User: A lone phenylalanine sits among the valines and charged residues of this mostly helical site on a DUF3907 domain-containing protein from Paenibacillaceae. What does the site want from an 82-residue minibinder?

Target: MPSANVKALAESSRDKLKAAIDPLETFLNGHALPQLVAEDNAESFYAGLLSDLRHLLVFSEVSYEKLGALLRRPNFDEKAAERSLYEVYHYCVNAFFYPKNEGYSEDGRYAYTGQDAIRFRAKPVRAARDLVLGVSRVYEELREDLAYYESEYLIQCRLQSK

Starting binder: MSLVELLDKVQDDYYDILDMLLEQEIDEEKFEKVLKTFEEVIEVFEENIDKLDEDTVEEVKEFKEQVERVRKAYKRLLEANS

Here is the predicted structure of the unmutated complex.
């Protein structure tokens, strides 16, 4: 990856992460587990969903901070930035699309269209559905932008170490 | 050692703290000790703020915000795992 492209990608990824962080934080501060399970026997679903969303927020905040710190240094460290972009893919993008508690998943039939690509394991309250669908656009864009970091980055690092 | 040089040294430890959060391999005693050291460094700069140039004052503000965000992220990680 040319270095001019890496700095621009770090800047855009930082900005996109911020766009997801704010709604995630607002949702998680405004919705506790008892509030979400008041209607029926869905406690396991909401507990898992909240745990996964809290992890996603932490990973996104940490990645945002790392990219911001690199961009503020007088000398841009391209290698450190590439490591951080790799981490954005594998900690943030993957945490969104492959949540550990599996409260939702991509429907493979609709994933490339962007419409209703997310299917929930249980019917979520509107606020939870709107949050996940609302931030999914950010993580979809990051996944597309950072495709090199899915697998090609590590291959190139191993080839260079020999 | 100047205050600027001290700020540069704590940035490396800041990256290490962020890595602990990302990897979820946190030595809680070390994590808290490092963050308390950062807060003490910030207090030293703030007690001497009238002796600092504008660029250094801005760097101290930025670092203080970074430390506060790291503490918030740590609390949130504990909630996620509880």
């Amino acid at each position: 990856m040319p270095s001019a492209n890496v700095k621009a990608l770090a800047e855009s990824s930082r900005d996109k992460l911020k766009a997801a962080i704010d709604p995630l934080e607002t949702f998680l501060n405004g919705h506790a587990l008892p509030q979400l399970v008041a209607e029926d026997n869905a406690e396991s679903f909401y507990a898992g969903l909240l745990s996964d969303l809290r992890h996603l927020l932490v990973f996104s905040e940490v990645s945002y901070e790392k990219l911001g710190a690199l961009l503020r240094r007088p000398n841009f460290d391209e290698k450190a930035a590439e490591r951080s972009l790799y981490e954005v893919y594998h900690y943030c993008v993957n945490a969104f699309f492959y949540p550990k508690n599996e409260g939702y998943s991509e429907d493979g039939r609709y994933a490339y269209t962007g419409q209703d690509a997310i299917r929930f394991r249980a019917k979520p309250v509107r606020a939870a559905r709107d949050l996940v669908l609302g931030v999914s656009r950010v993580y979809e864009e990051l996944r597309e932008d950072l495709a090199y970091y899915e697998s090609e980055y590590l291959i190139q690092c191993r080839l260079q170490s020999k | 050692m100047s205050l600027v040089e001290l700020l540069d040294k704590v940035q490396d430890d800041y990256y290490d703290i962020l890595d602990m959060l990302l990897e979820q391999e946190i030595d809680e005693e070390k994590f808290e000790k490092v963050l308390k050291t950062f807060e003490e460094v910030i207090e030293v700069f703030e007690e001497n703020i009238d002796k600092l140039d504008e660029d250094t004052v801005e760097e101290v503000k930025e670092f203080k915000e970074q430390v506060e965000r790291v503490r918030k992220a740590y609390k949130r990680l504990l909630e996620a795992n509880s």

Reply: The binder meets the surface around that residue, target F59, mainly through helices 1 and 3. All structures and binding effects here are computed predictions, not experimental measurements.

User: Binder R69, in helix 3, forms a salt bridge with target E65. True or false: R69Y would cost some binding.

Reply: True, binding is predicted to weaken. The tyrosine lies against target E61 and E65 and hydrogen-bonds to the V62 backbone, but that apparently cannot replace the charge pair. The start remains the working design.

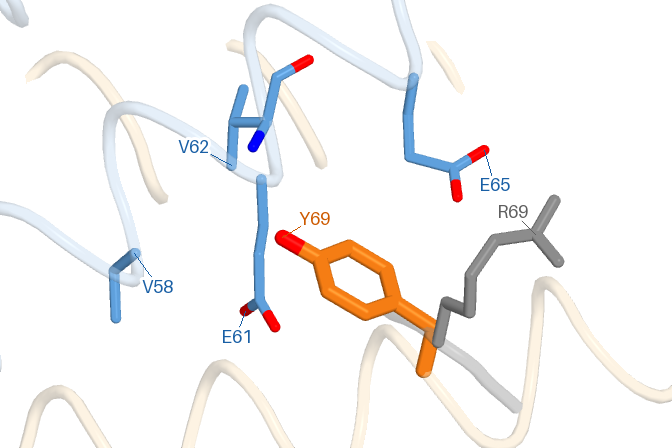
R69Y beside target E61, V62 and E65, with the old side chain gray, the new one orange and target residues blue. In every panel, a dashed line is a polar contact in that particular model; the discussion ignores those that don't recur across predictions.

User: Binder L22, in helix 1, nestles among target F59, V62, E87 and Y91. Binder A80, in helix 3, touches target R54 and H55, and its backbone hydrogen-bonds to S51. Tell me whether L22H with A80Y affects binding.

Reply: It seems to: predicted binding weakens sharply, and no reliable complex emerges. Histidine may be too polar for that patch, or tyrosine too large for alanine's place.

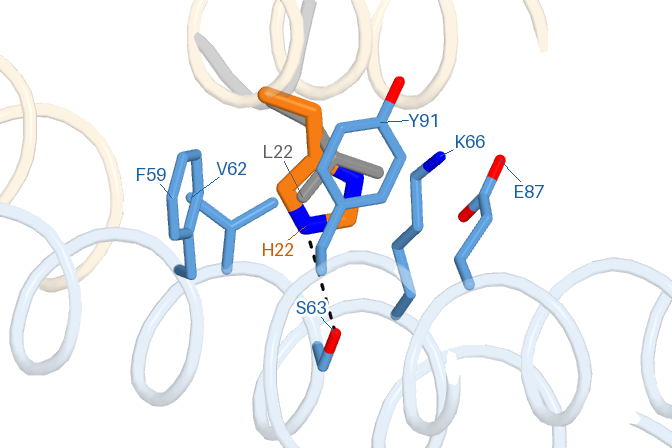
L22H among target F59, V62, E87 and Y91.

User: Following L22Y alone, at that same patch, how does the binder compare with the working design?

Reply: It is predicted to bind comparably. Tyrosine keeps leucine's partners, reaches target K66 and hydrogen-bonds to S63, while binder Y14 loses its bond to target E65. There seems to be room for a ring but no net benefit, so leucine stays.

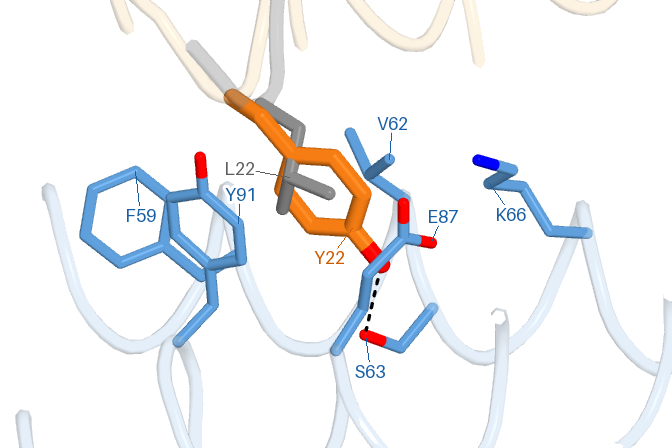
L22Y with target F59, V62, S63, K66 and Y91.

User: Label L22E with A80K, replacing the same leucine by target F59 and alanine by target R54, as gain, loss or neutral.

Reply: A large predicted loss, with no dependable placement of the binder. Glutamate would bring charge into a greasy patch beside target E87, and lysine would approach target R54, so either could meet repulsion.

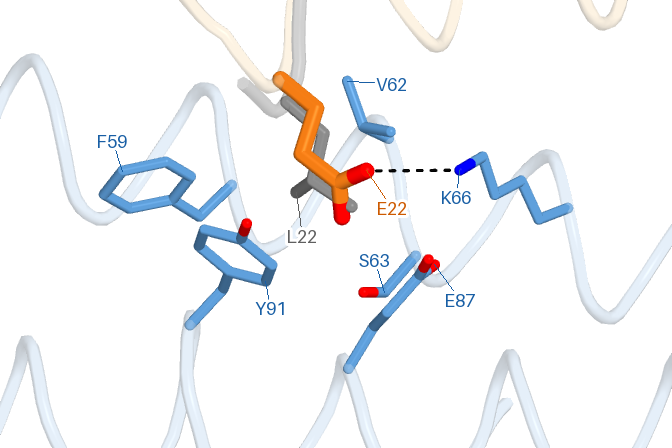
L22E near target F59, V62, E87 and Y91.

User: In helix 1, binder Y14 hydrogen-bonds to target E65, and binder L18 rests on target V62, E65 and K66. The binder's loop residue Q24 bonds to target H55 and touches F59. How would binding shift with Y14N, L18Q and Q24A?

Reply: It is expected to weaken greatly, and the bound arrangement becomes uncertain. Making a packed leucine polar is a plausible cause, though shortening the other side chains may matter too.

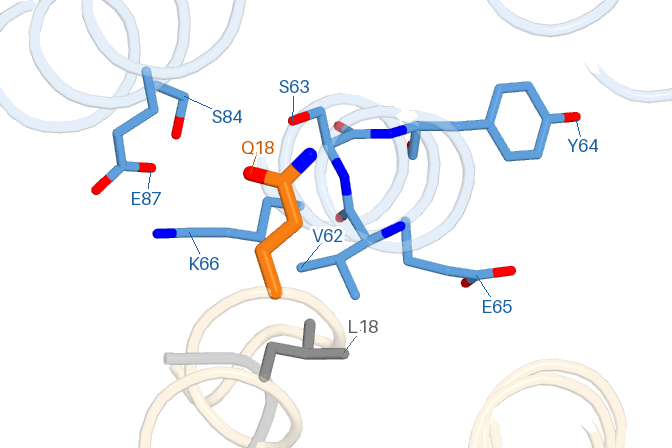
L18Q, laid onto the earlier design's pose, beside target V62, E65 and K66.

User: Binder Y15, in helix 1, leans on target A69. Is the effect of Y15E on affinity positive, negative or null?

Reply: Null, by prediction. Glutamate only grazes target R73, which suggests that the ring's contact contributes little. The working design is unchanged.

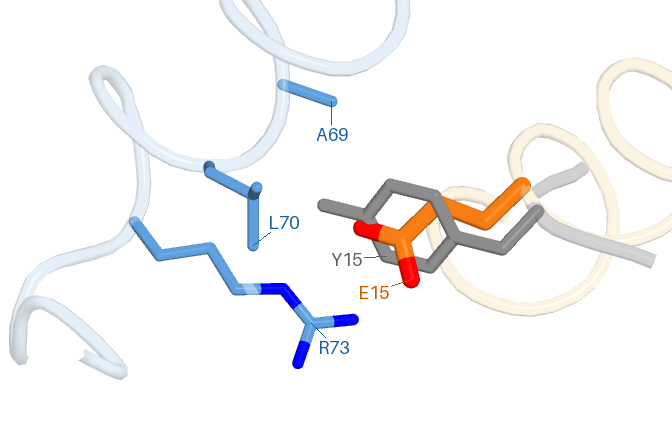
Y15E near target A69, L70 and R73.

User: Binder D19, in helix 1, pairs with target K66 close to the like-charged E87. Binder E79, in helix 3, brushes target R54. True or false: D19E with E79Q would cost binding.

Reply: False; modelled binding is retained. The longer acid keeps both the salt bridge and the acidic neighbor, and glutamine remains peripheral, which probably explains the tie. Neither mutation is kept.

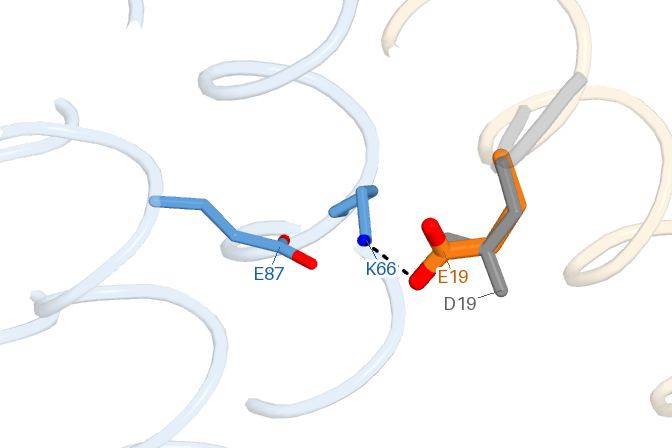
D19E with target K66 and E87.

User: Along binder helix 1, Y15 touches target A69, L21 touches target V62, and E23 skims target Y91. Do Y15I, L21K and E23T together affect binding?

Reply: They seem to: computed binding falls steeply, leaving no trustworthy structure. A lysine against the nonpolar target V62 is a reasonable suspect, but it is never tested alone.

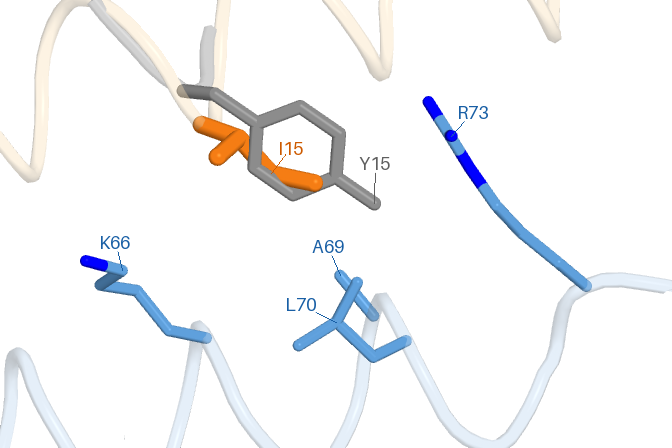
Y15I near target K66, A69, L70 and R73.

User: Binder L18 sits on target V62, binder R69 pairs with target E65, and binder A80 meets target R54 and H55. Following L18V, R69Y and A80K, how does the design compare?

Reply: It is predicted to bind far worse than the working design, and cannot be placed with confidence. R69Y already hurts alone; the shorter valine, the added lysine or both probably deepen the loss.

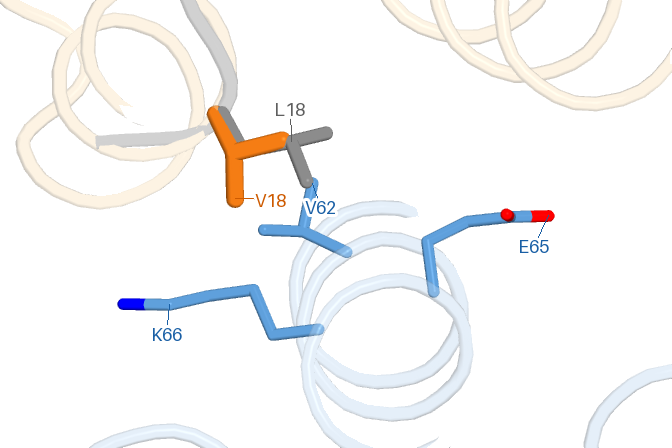
L18V, laid onto the earlier design's pose, with target V62, E65 and K66.

User: In helix 3, binder E62 forms a salt bridge with target R72, and binder N81 hydrogen-bonds to target H55. Is E62M with N81E a gain, a loss or neutral?

Reply: Neutral in the predictions, and not carried forward. Methionine still lies along target R72, while glutamate hardly reaches H55. Binder Q66 also takes over packing against target E65 from binder R69. The original polar links may be dispensable, or the new packing may compensate.

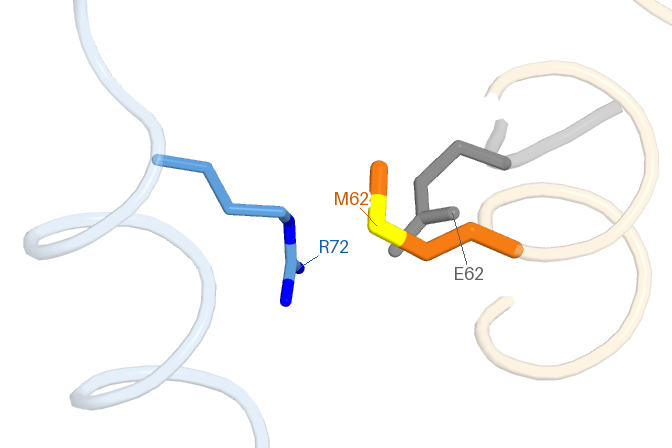
E62M beside target R72.

User: Binder Q24 contacts target H55 and F59. Binder R76, in helix 3, pairs with target E25 and lies across L57 and V58. How would binding shift with Q24S and R76K?

Reply: It would likely weaken severely, as the prediction finds no convincing complex. Lysine keeps the charge but may lack arginine's reach and broad hydrogen-bonding tip, and serine may fall short of target H55. Their effects cannot be separated.

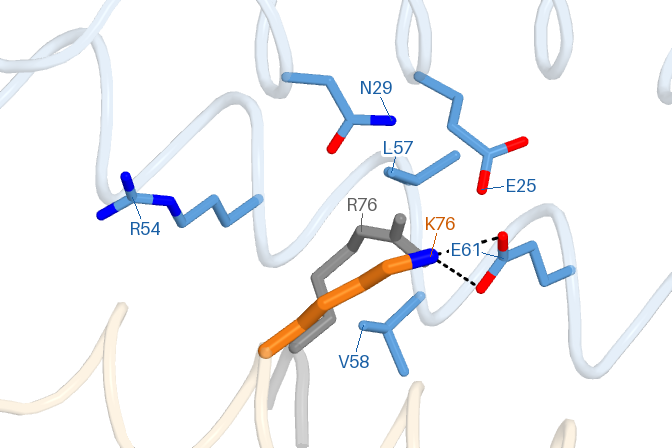
R76K among target E25, L57, V58 and E61.

User: Back at binder Y15, resting on target A69, is the effect of Y15M positive, negative or null?

Reply: Positive for predicted affinity. Methionine settles against target K66, perhaps because a flexible, nonpolar chain fits along lysine's carbon stem better than a rigid ring or an acid does. This becomes the working design.

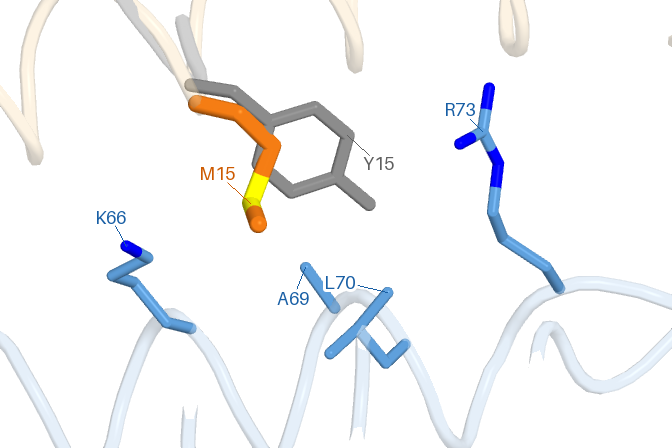
Y15M with target K66, A69, L70 and R73.

User: Binder D8, in helix 1, pairs with target R73. In helix 3, binder K72 pairs with target E25, and binder A73 just reaches target V58 and E61. True or false: D8Y, K72R and A73I would cost binding.

Reply: False; the design gains predicted binding. The tyrosine touches target P74, the arginine bridges to target E61, and both the isoleucine and binder R76 pack against E61. Binder E79 loses a salt bridge to target R54, and binder A80 its backbone bond to target S51. Fuller packing may outweigh those losses, though no single mutation can claim the credit. All three join the working design.

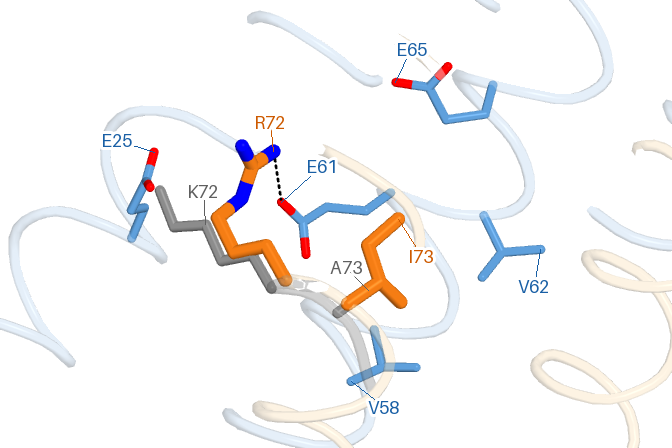
A73I and K72R near target E25, V58 and E61.

User: Binder V41, in helix 2, has no lasting target contact, while the binder's new R72 pairs with target E61. Following V41A and R72K, how does it compare?

Reply: It is predicted to bind better than the working design, and replaces it. Neither new residue holds a steady target contact, and binder L21 and Q24 stop packing against target V62 and F59, respectively. The contacts do not explain this gain.

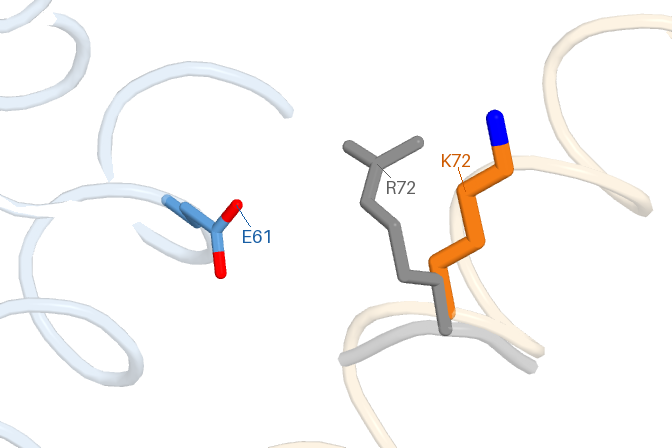
Binder mutation R72K beside target E61.

User: Binder Y14 hydrogen-bonds to target E65, and binder E59, in helix 3, forms a salt bridge with target R72. Label Y14F with E59A as gain, loss or neutral.

Reply: A predicted loss, so both are dropped. Phenylalanine makes no stable contact, and alanine scarcely meets target R72. Binder Q66 gains hydrogen bonds to target E65, and binder Y8 gains packing on target P74, but these apparently do not make up for the missing hydroxyl, the missing acid or both.

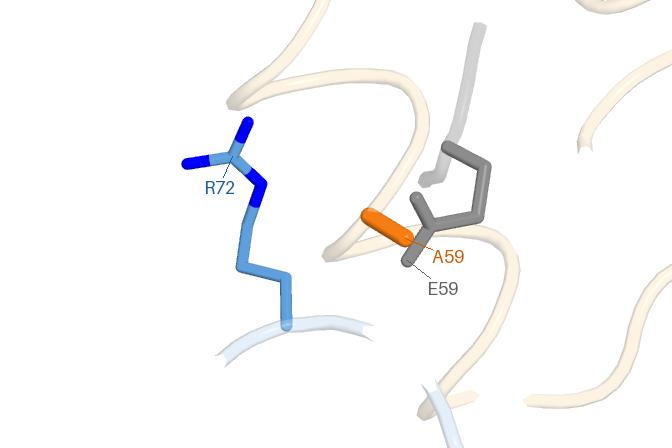
E59A beside target R72.

User: Binder M15 now rests on target K66 and L70, binder E79 brushes target R54, and binder A80 touches target R54 and H55. How would binding shift with M15Q, E79D and A80L?

Reply: It is expected to weaken greatly. Glutamine only skims target K66, A69, L70 and R73, aspartate has no steady partner, and leucine keeps alanine's neighbors. Binder R76 trades packing on target E25 and E61 for V58, which binder L77 leaves, while binder Q24 regains target F59. Losing methionine's nonpolar contact may hurt, and the bulkier leucine may nudge helix 3.

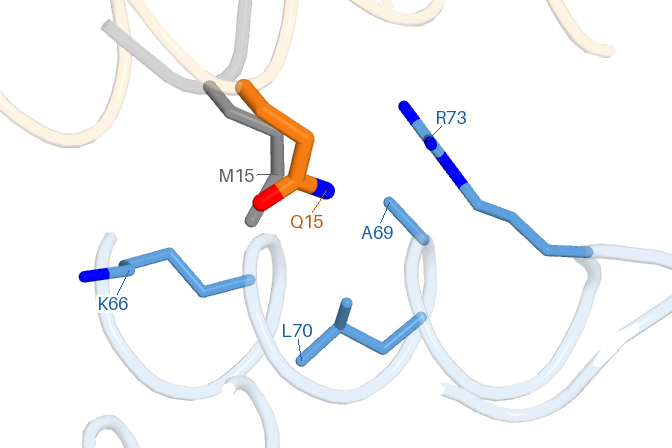
M15Q near target K66, A69, L70 and R73.

User: Which design is best overall?

Reply: The one carrying D8Y, Y15M, V41A and A73I, with binder position 72 back to lysine. It is predicted to bind far better than the start, with a confidently modelled interface.

Final binder: MSLVELLYKVQDDYMDILDMLLEQEIDEEKFEKVLKTFEEAIEVFEENIDKLDEDTVEEVKEFKEQVERVRKIYKRLLEANS

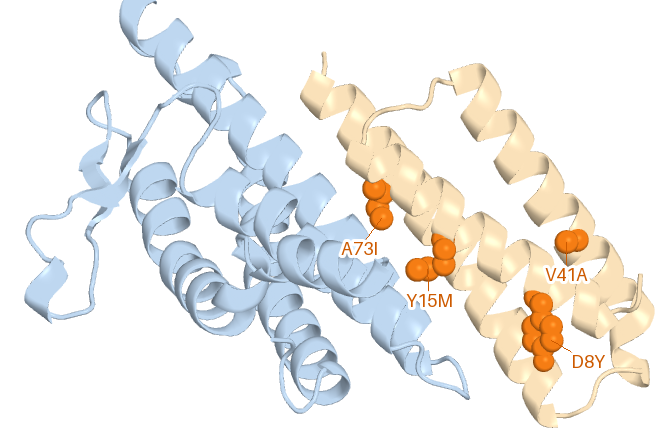
The final complex, with the target pale blue, the binder pale orange and side chains that differ from the start as orange spheres.

User: So what does this target want from a binder?

Reply: The predictions favor a nonpolar stripe on binder helix 1: M15 against target K66 and L70, L18 over target V62, and leucine or tyrosine at 22 against target F59 and Y91. On binder helix 3, I73 covers target E61, L77 meets target V58, and the small A80 sits by target R54 and H55.

Around that packing, they favor complementary polar partners: binder R69 and Y14 for target E65, binder R76 for target E25 and E61, and binder E59 for target R72. Of these, only R69 is tested alone. Binder D12 and D19 add salt bridges to target R73 and K66, while binder positions 62 and 81 appear tolerant.

They argue against swapping binder R69 for tyrosine. More tentatively, since these mutations come only in combinations, they disfavor strongly polar or charged residues at binder positions 18, 21 and 22, a shorter side chain at 18 or 76, and bulk at 80.